# Substitutions in an antibody Fv designed against an Escherichia coli transposase family protein

The starting design was an antibody Fv modelled against a largely helical surface of a transposase family protein from Escherichia coli. All structures and outcomes described here were computed, not measured.

Target sequence: MELKKLMEHISIIPDYRQAWKVEHKLSDILLLTICAVISGAEGWEDIEDLGETHLNFLKQYGDFENGIPVHDTIARVVAGAYTLL

Starting design: VH: QVQLQQPGAELVMPGASVKLSCKASGYTFTKHALHWVKQRPGEGLEWIGEIMPEFDLTNDNQKFKGKATLTVDKSSSTAYMQLSSLTSEDSAVYYCARESDRRKRPAGIKYWGQGTSVTVSS VL: DIQMTQSPSSLSASLGGKVTITCKASQDIRKYLAWYQHKPGKGPRLLIHYASILQPGIPSRFSGSGSGRDYSFSISNLEPVDIATYYCLQYLGYYTFGAGTKLELK

Modelled complex:
Amino acid sequence: MELKKLMEHISIIPDYRQAWKVEHKLSDILLLTICAVISGAEGWEDIEDLGETHLNFLKQYGDFENGIPVHDTIARVVAGAYTLL
Amino acid sequence: QVQLQQPGAELVMPGASVKLSCKASGYTFTKHALHWVKQRPGEGLEWIGEIMPEFDLTNDNQKFKGKATLTVDKSSSTAYMQLSSLTSEDSAVYYCARESDRRKRPAGIKYWGQGTSVTVSS
Amino acid sequence: DIQMTQSPSSLSASLGGKVTITCKASQDIRKYLAWYQHKPGKGPRLLIHYASILQPGIPSRFSGSGSGRDYSFSISNLEPVDIATYYCLQYLGYYTFGAGTKLELK
């Protein structure tokens, strides 16, 4: 998989939350989620765990300035982004 | 069962390069990171780096930058580490290892090969 | 880079006794710490992950604790099979082994 091309596609998705104070960019959460699912993650807790142990990989393409969000945050943000798409 | 097969020994000349192999079986090769770890005789374990085969993406110990290069061949489920410009400091046992299974709390590195003993002749 | 200071470098203890090994990280590693047993001629064996969680099949006489920067590992009721070198590993986004602790029986 070419992560550079993936990031190009997900980075154009506007963050529906930008009017609020957010700790984790939408593009970072989508990068984490997509990479984790492709790697076989089953559920949001798995996505959080994969993020924590693979943070240096993710930082090669994402910012992750505030680390990895908790799984509930990942789930809510992804669900919100899905309804906009 | 997860298995990581490594050659038992390599004898190499100073200044040369060597490419160590690690053949994986018993799991989906692209779904787990593989690690390489060095142990010199009488010394402790030293992490060299890891590679995620799905993305061909590495996370490397800066101490080994320019010394060790990690690659994979997905079609053969085999990971490789190339050591360049060999010196006596590179004489060591080199392990490949796989990250833990999916769990609520990640466990780091869990499954280990038997190691390859590299001897750089003086 | 996160550095790990493991103490002591070697231990000598009696059968049935208890030993404690410590690892200190240069920064908060949020319990992303594992403990390994390593015997000559074999790959390391994972004993404990996330500071305190025993791997399946590991006897309860092995234990781990800690948070932040400071972590401890203990073996109680020491047995001859426990002769080995023990390592901590921090794995918060990166991987750093402690220098190891060689355990010998008296």

Numbering is sequential along each chain. Heavy-chain Phe55 lay against target Met1, Leu3, Cys35 and Ile38, while heavy-chain Met52 rested on target His54 and Phe57. Heavy-chain Glu99 hydrogen-bonded to target His54, and light-chain Arg30 formed a salt bridge with target Glu52.

## Heavy-chain E54Y and L57I

Heavy-chain Glu54 shared a backbone hydrogen bond with target Met1 and touched target Ile38, while heavy-chain Leu57 met target Phe57, Gln60 and Tyr61. Our calculations indicated that E54Y with L57I was neutral toward complex formation, so the starting design remained the current lead. The tyrosine kept the contact with target Ile38 but not the hydrogen bond, and the isoleucine missed target Gln60. Neither lost contact appeared essential.

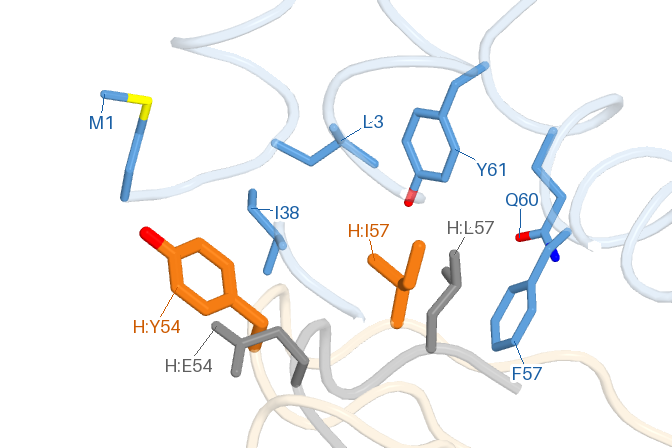
Heavy-chain E54Y and L57I (old side chains gray, new ones orange) with target Met1, Leu3, Ile38, Phe57, Gln60 and Tyr61 (blue). In every panel, a dashed line is a polar contact in that particular model; the description keeps to bonds found in a majority of the models.

## Heavy-chain A33F and E54G, light-chain Y91L

Heavy-chain Ala33 only grazed target His54, heavy-chain Glu54 met target Met1 and Ile38, and light-chain Tyr91 rested on target Thr53. Relative to the current lead, these substitutions gave a better predicted binder, and all were carried forward. Heavy-chain Phe33 lay against target His54 and Phe57, and heavy-chain Glu50 gained a hydrogen bond to that histidine. The glycine brushed target Met1, and the leucine still met target Thr53. The new ring plausibly filled space that alanine left empty, although its contribution was not isolated.

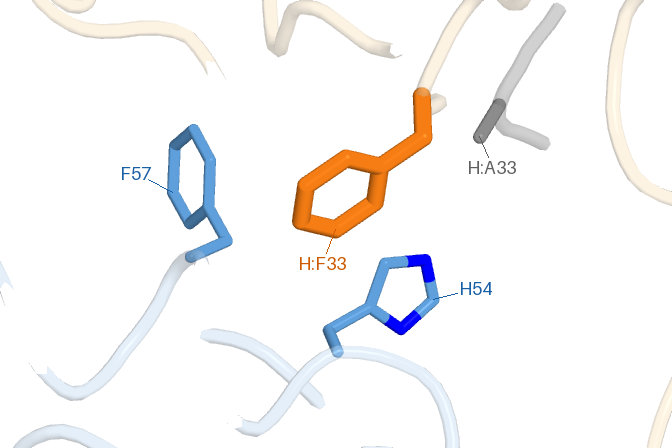
Heavy-chain A33F with target His54 and Phe57.

## Heavy-chain T58Q, light-chain L92T

The backbone of heavy-chain Thr58 hydrogen-bonded to target Gln60, and light-chain Leu92 touched target Glu52. The pair of substitutions was predicted to enhance affinity, and this candidate became the current lead. Both new residues only skimmed those partners, but heavy-chain Asp56 gained a backbone hydrogen bond with target Met1, and light-chain Tyr95 settled against target Thr53. The benefit may therefore have been indirect.

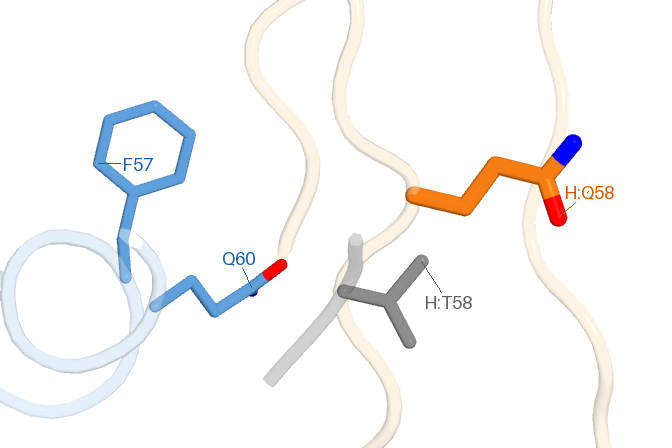
Heavy-chain T58Q with target Phe57 and Gln60.

## Heavy-chain F33S, light-chain G93K

Heavy-chain Phe33 lay against target His54 and Phe57, and light-chain Gly93 grazed target Glu52 and Asn56. This candidate was predicted to perform far worse than the current lead. The serine scarcely reached target His54, the lysine brushed target Asn56, and heavy-chain Phe55 parted from target Phe57. Lost aromatic packing was a likely cause, though the lysine may have contributed.

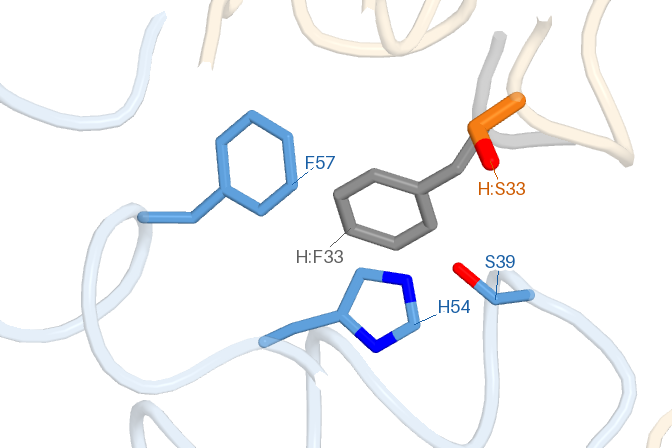
Heavy-chain F33S with target Ser39, His54 and Phe57.

## Heavy-chain K104Q, light-chain I53T

Heavy-chain Lys104 lightly touched target Asp46, and light-chain Ile53 made no consistent contact. The candidate showed essentially unchanged predicted binding and was not retained. Neither new residue engaged the target, suggesting that both positions were peripheral.

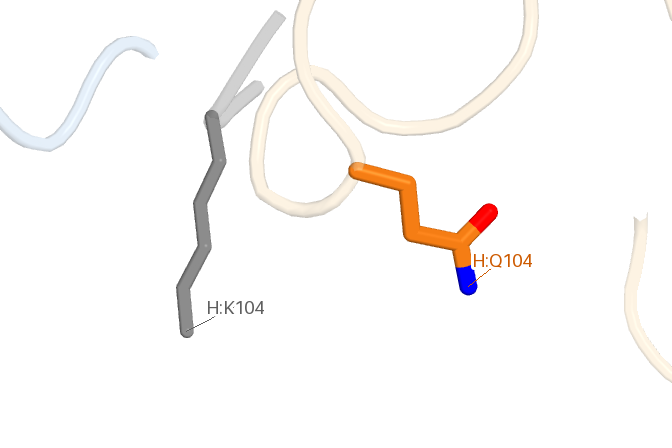
Heavy-chain K104Q, with the old binder superposed on the new pose and no target residue near enough to draw.

## Heavy-chain K104Q and K110A, light-chain A51G

Heavy-chain Lys104 grazed target Asp46, whereas heavy-chain Lys110 and light-chain Ala51 had no stable target partner. This candidate was expected to bind about as tightly as the current lead, which was kept. None of the replacements made a lasting contact, so the two positive charges apparently mattered little.

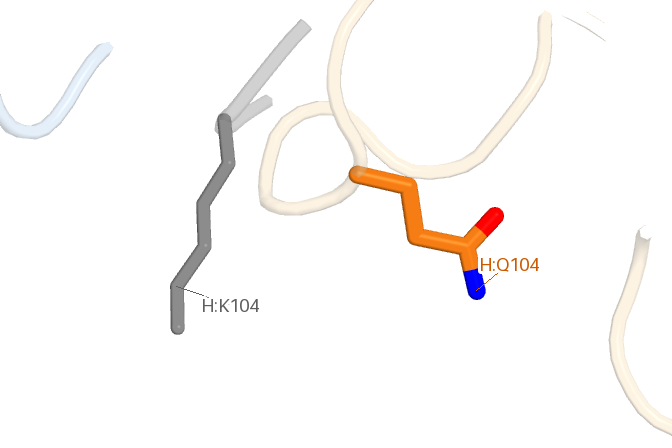
Heavy-chain K104Q, with the old binder overlaid on this candidate's pose and no target residue within drawing range.

## Heavy-chain F33M and G54S

Heavy-chain Phe33 met target His54 and Phe57, and in the current lead heavy-chain Gly54 shared a backbone hydrogen bond with target Met1. Our calculations indicated that these substitutions disfavored complex formation. Methionine still reached both target rings, but the serine only brushed target Met1 and Ile38, and heavy-chain Asp56 also lost its bond to target Met1. A flexible chain may have replaced a flat ring poorly, or the loop may have needed glycine's backbone freedom.

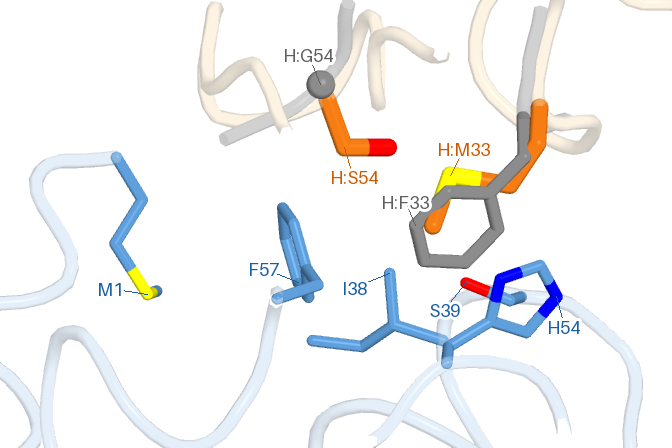
Heavy-chain F33M and G54S with target Met1, Ile38, Ser39, His54 and Phe57.

## Heavy-chain E50N, light-chain A51G and I53T

Heavy-chain Glu50 touched and hydrogen-bonded to target His54, while light-chain Ala51 and Ile53 lacked steady contacts. The substitutions gave a predicted binder equivalent to the current lead and were not adopted. The asparagine only grazed target His54. The glutamate's bond seemed dispensable, perhaps because heavy-chain Glu99 also bonded to that histidine.

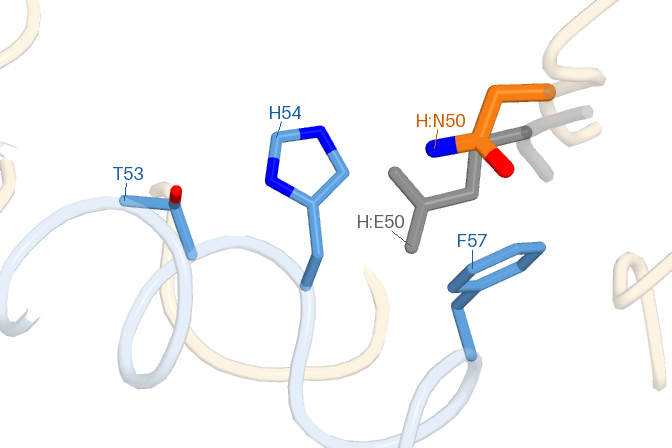
Heavy-chain E50N with target Thr53, His54 and Phe57.

## Heavy-chain F33N and R103S

Heavy-chain Phe33 rested on target His54 and Phe57, and heavy-chain Arg103 skimmed target Glu42 and Asp46. The pair of substitutions was predicted to reduce affinity sharply. The asparagine hydrogen-bonded to target His54 as heavy-chain Glu50 ceased to, and the serine made no stable contact. Heavy-chain positions 33 and 55 both lost target Phe57, suggesting that a polar bond could not replace nonpolar packing there.

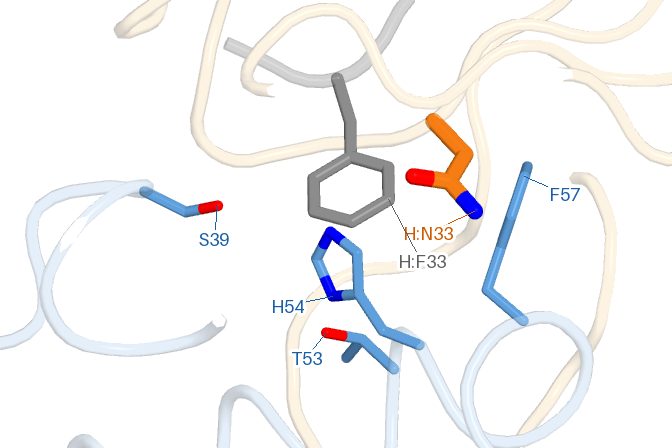
Heavy-chain F33N with target Ser39, Thr53, His54 and Phe57.

## Heavy-chain F33Y, R105D and P106L

Heavy-chain Phe33 contacted target His54 and Phe57, while target Asp49 formed a salt bridge with heavy-chain Arg105 and touched heavy-chain Pro106. In the calculations, this candidate performed worse than the current lead. The tyrosine kept only target His54, the leucine still met target Asp49, and the salt bridge disappeared. Charge reversal beside an acidic helix could explain the decline, as could a poorly accommodated tyrosine hydroxyl.

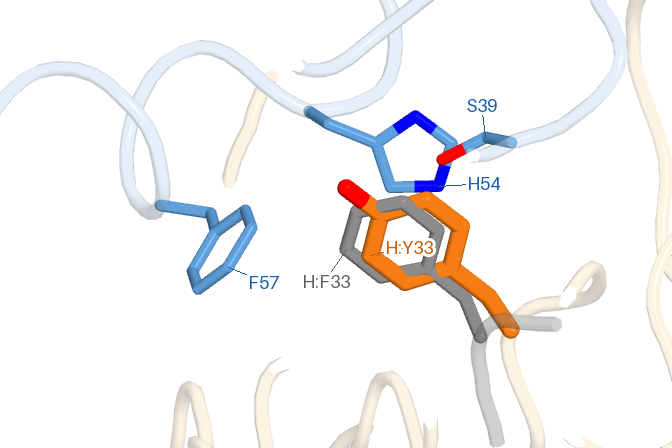
Heavy-chain F33Y with target Ser39, His54 and Phe57.

## Heavy-chain F33L, G54N and P106V

Heavy-chain Phe33 lay on target His54 and Phe57, heavy-chain Gly54 bonded to the backbone of target Met1, and heavy-chain Pro106 touched target Asp49. The candidate showed greatly reduced predicted binding. Leucine reached both target rings, but the backbone bonds to target Met1 were lost, and the valine made no steady contact. Nonpolar contact at heavy-chain position 33 was apparently insufficient when both loops were also altered.

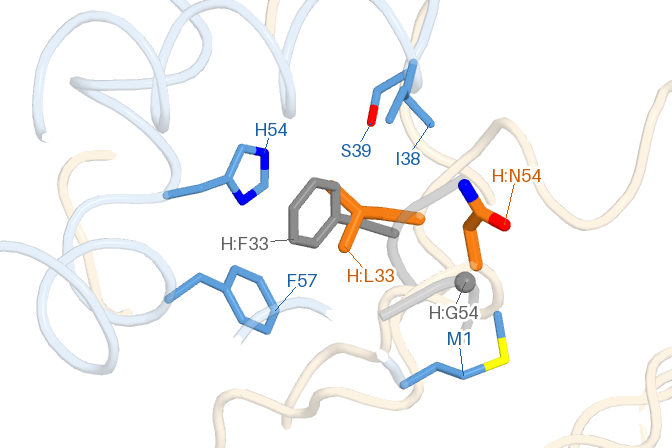
Heavy-chain F33L and G54N with target Met1, Ile38, Ser39, His54 and Phe57.

## Heavy-chain E50N and L57E, light-chain A51G

Heavy-chain Glu50 bonded to target His54, heavy-chain Leu57 lay against target Leu3, Phe57 and Tyr61, and light-chain Ala51 had no consistent contact. This candidate was predicted to bind more tightly than the current lead and replaced it. The asparagine brushed target His54, and the other new residues did not engage the target. E50N and A51G had appeared in a neutral candidate, which pointed to L57E without strictly isolating it. The contacts did not explain the gain.

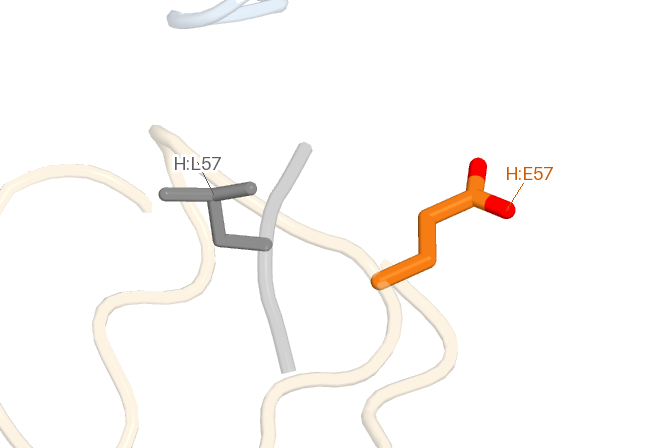
Heavy-chain L57E, with the old binder superposed on the new pose and no target residue close enough to show.

## Heavy-chain F55L, light-chain Y32R

Heavy-chain Phe55 sat among target Leu3, Cys35, Ile38 and Phe57. Light-chain Tyr32 hydrogen-bonded to target Asp49 and also lay along target Glu52 and Thr53. The candidate was predicted to fare far worse than the current lead. It could not be placed reliably on the target, so its contacts were unknown. Removing either well-packed ring may have been responsible.

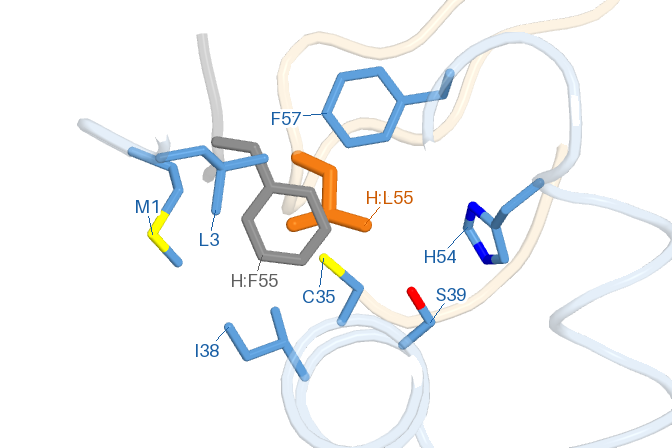
Heavy-chain F55L with target Met1, Leu3, Cys35, Ile38, Ser39, His54 and Phe57.

## Heavy-chain K31N and R103M, light-chain G93R

Heavy-chain Lys31 grazed target Ile38 and Ser39, heavy-chain Arg103 brushed target Asp46, and light-chain Gly93 skimmed target Glu52 and Asn56. Our calculations indicated that these substitutions strongly disfavored complex formation. No dependable pose emerged, and the light original contacts did not account for the loss. Crowding at light-chain position 93 or lost charge at heavy-chain position 103 was possible, since each site had changed in an earlier, much poorer candidate.

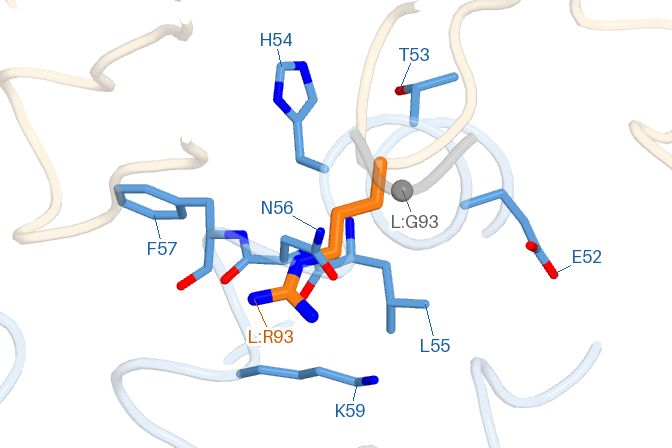
Light-chain G93R, with the variant laid onto the earlier design's pose beside target Glu52 through Phe57 and Lys59.

## Heavy-chain K31N, N50M and D56W

Heavy-chain Lys31 skimmed target Ile38 and Ser39, heavy-chain Asn50 grazed target His54, and heavy-chain Asp56 hydrogen-bonded to target Tyr61. The substitutions gave a poorer predicted binder than the current lead. The new asparagine kept the lysine's light contacts, the methionine met target His54 and Phe57, and the tryptophan lay on target Leu3 and Tyr61. The added packing may not have repaid the lost hydrogen bond.

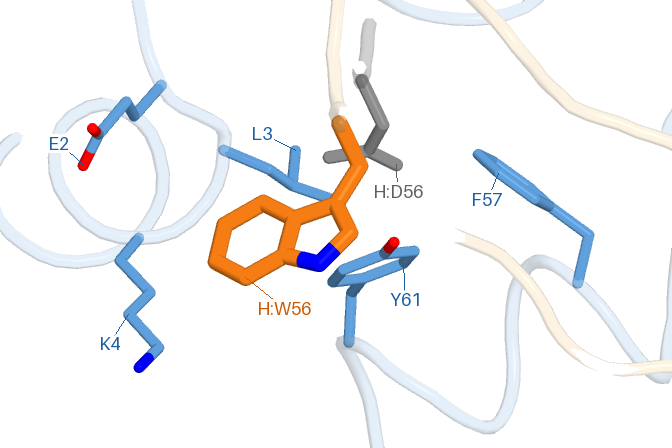
Heavy-chain D56W with target Glu2, Leu3, Lys4, Phe57 and Tyr61.

## Heavy-chain F55I and D56G

Heavy-chain Phe55 contacted target Leu3, Cys35, Ile38 and Phe57, and heavy-chain Asp56 bonded to target Tyr61. These substitutions were predicted to reduce affinity greatly, and the model found no trustworthy placement. A branched isoleucine may have failed to span the hydrophobic patch, while glycine removed a hydrogen-bonding side chain and may have loosened the loop.

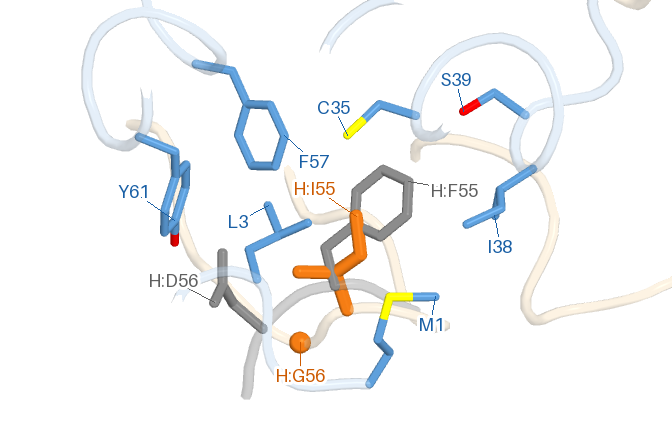
Heavy-chain F55I and D56G with target Met1, Leu3, Cys35, Ile38, Ser39, Phe57 and Tyr61.

## Heavy-chain A33F, E50N, E54G, L57E and T58Q with light-chain A51G, Y91L and L92T

The best design overall carried these substitutions. Its predicted binding was far better than that of the starting design, and its interface was modelled with moderate confidence.

Final design: VH: QVQLQQPGAELVMPGASVKLSCKASGYTFTKHFLHWVKQRPGEGLEWIGNIMPGFDEQNDNQKFKGKATLTVDKSSSTAYMQLSSLTSEDSAVYYCARESDRRKRPAGIKYWGQGTSVTVSS VL: DIQMTQSPSSLSASLGGKVTITCKASQDIRKYLAWYQHKPGKGPRLLIHYGSILQPGIPSRFSGSGSGRDYSFSISNLEPVDIATYYCLQLTGYYTFGAGTKLELK

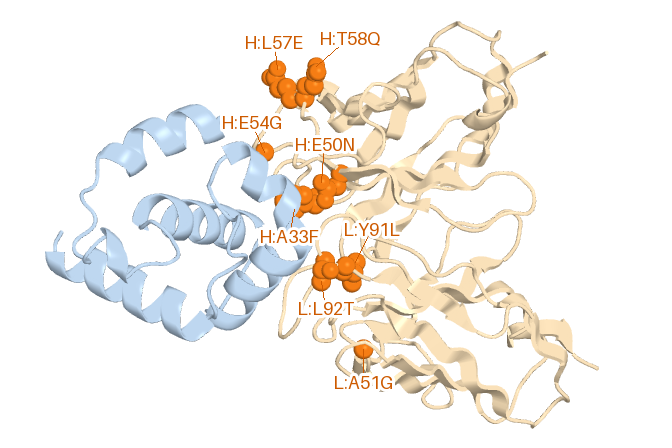
The final complex, with the target pale blue, the binder pale orange and side chains that differ from the start as orange spheres.

The predictions favored phenylalanine at heavy-chain position 33, against target His54 and Phe57, and at heavy-chain position 55, against target Leu3, Cys35, Ile38 and Phe57. Around these rings, they favored hydrogen bonds from the backbone of heavy-chain Gly54 to target Met1, from heavy-chain Asp56 to target Tyr61, and from heavy-chain Glu99 and Arg102 to target His54. Along the acidic helix, the preferred design offered positive charges and tyrosines: heavy-chain Arg105 paired with target Glu45 and Asp49, light-chain Arg30 paired with target Glu52, and light-chain Tyr32 and Tyr95 bonded to target Asp49 and Thr53, respectively.

Because substitutions came in groups, each position's role remained an inference. The predictions tolerated change at heavy-chain positions 57, 104 and 110 and light-chain positions 51 and 53. They disfavored candidates that replaced either phenylalanine, even with another hydrophobic residue, removed heavy-chain Asp56, Arg103 or Arg105 or light-chain Tyr32, or put a long basic side chain in place of light-chain Gly93.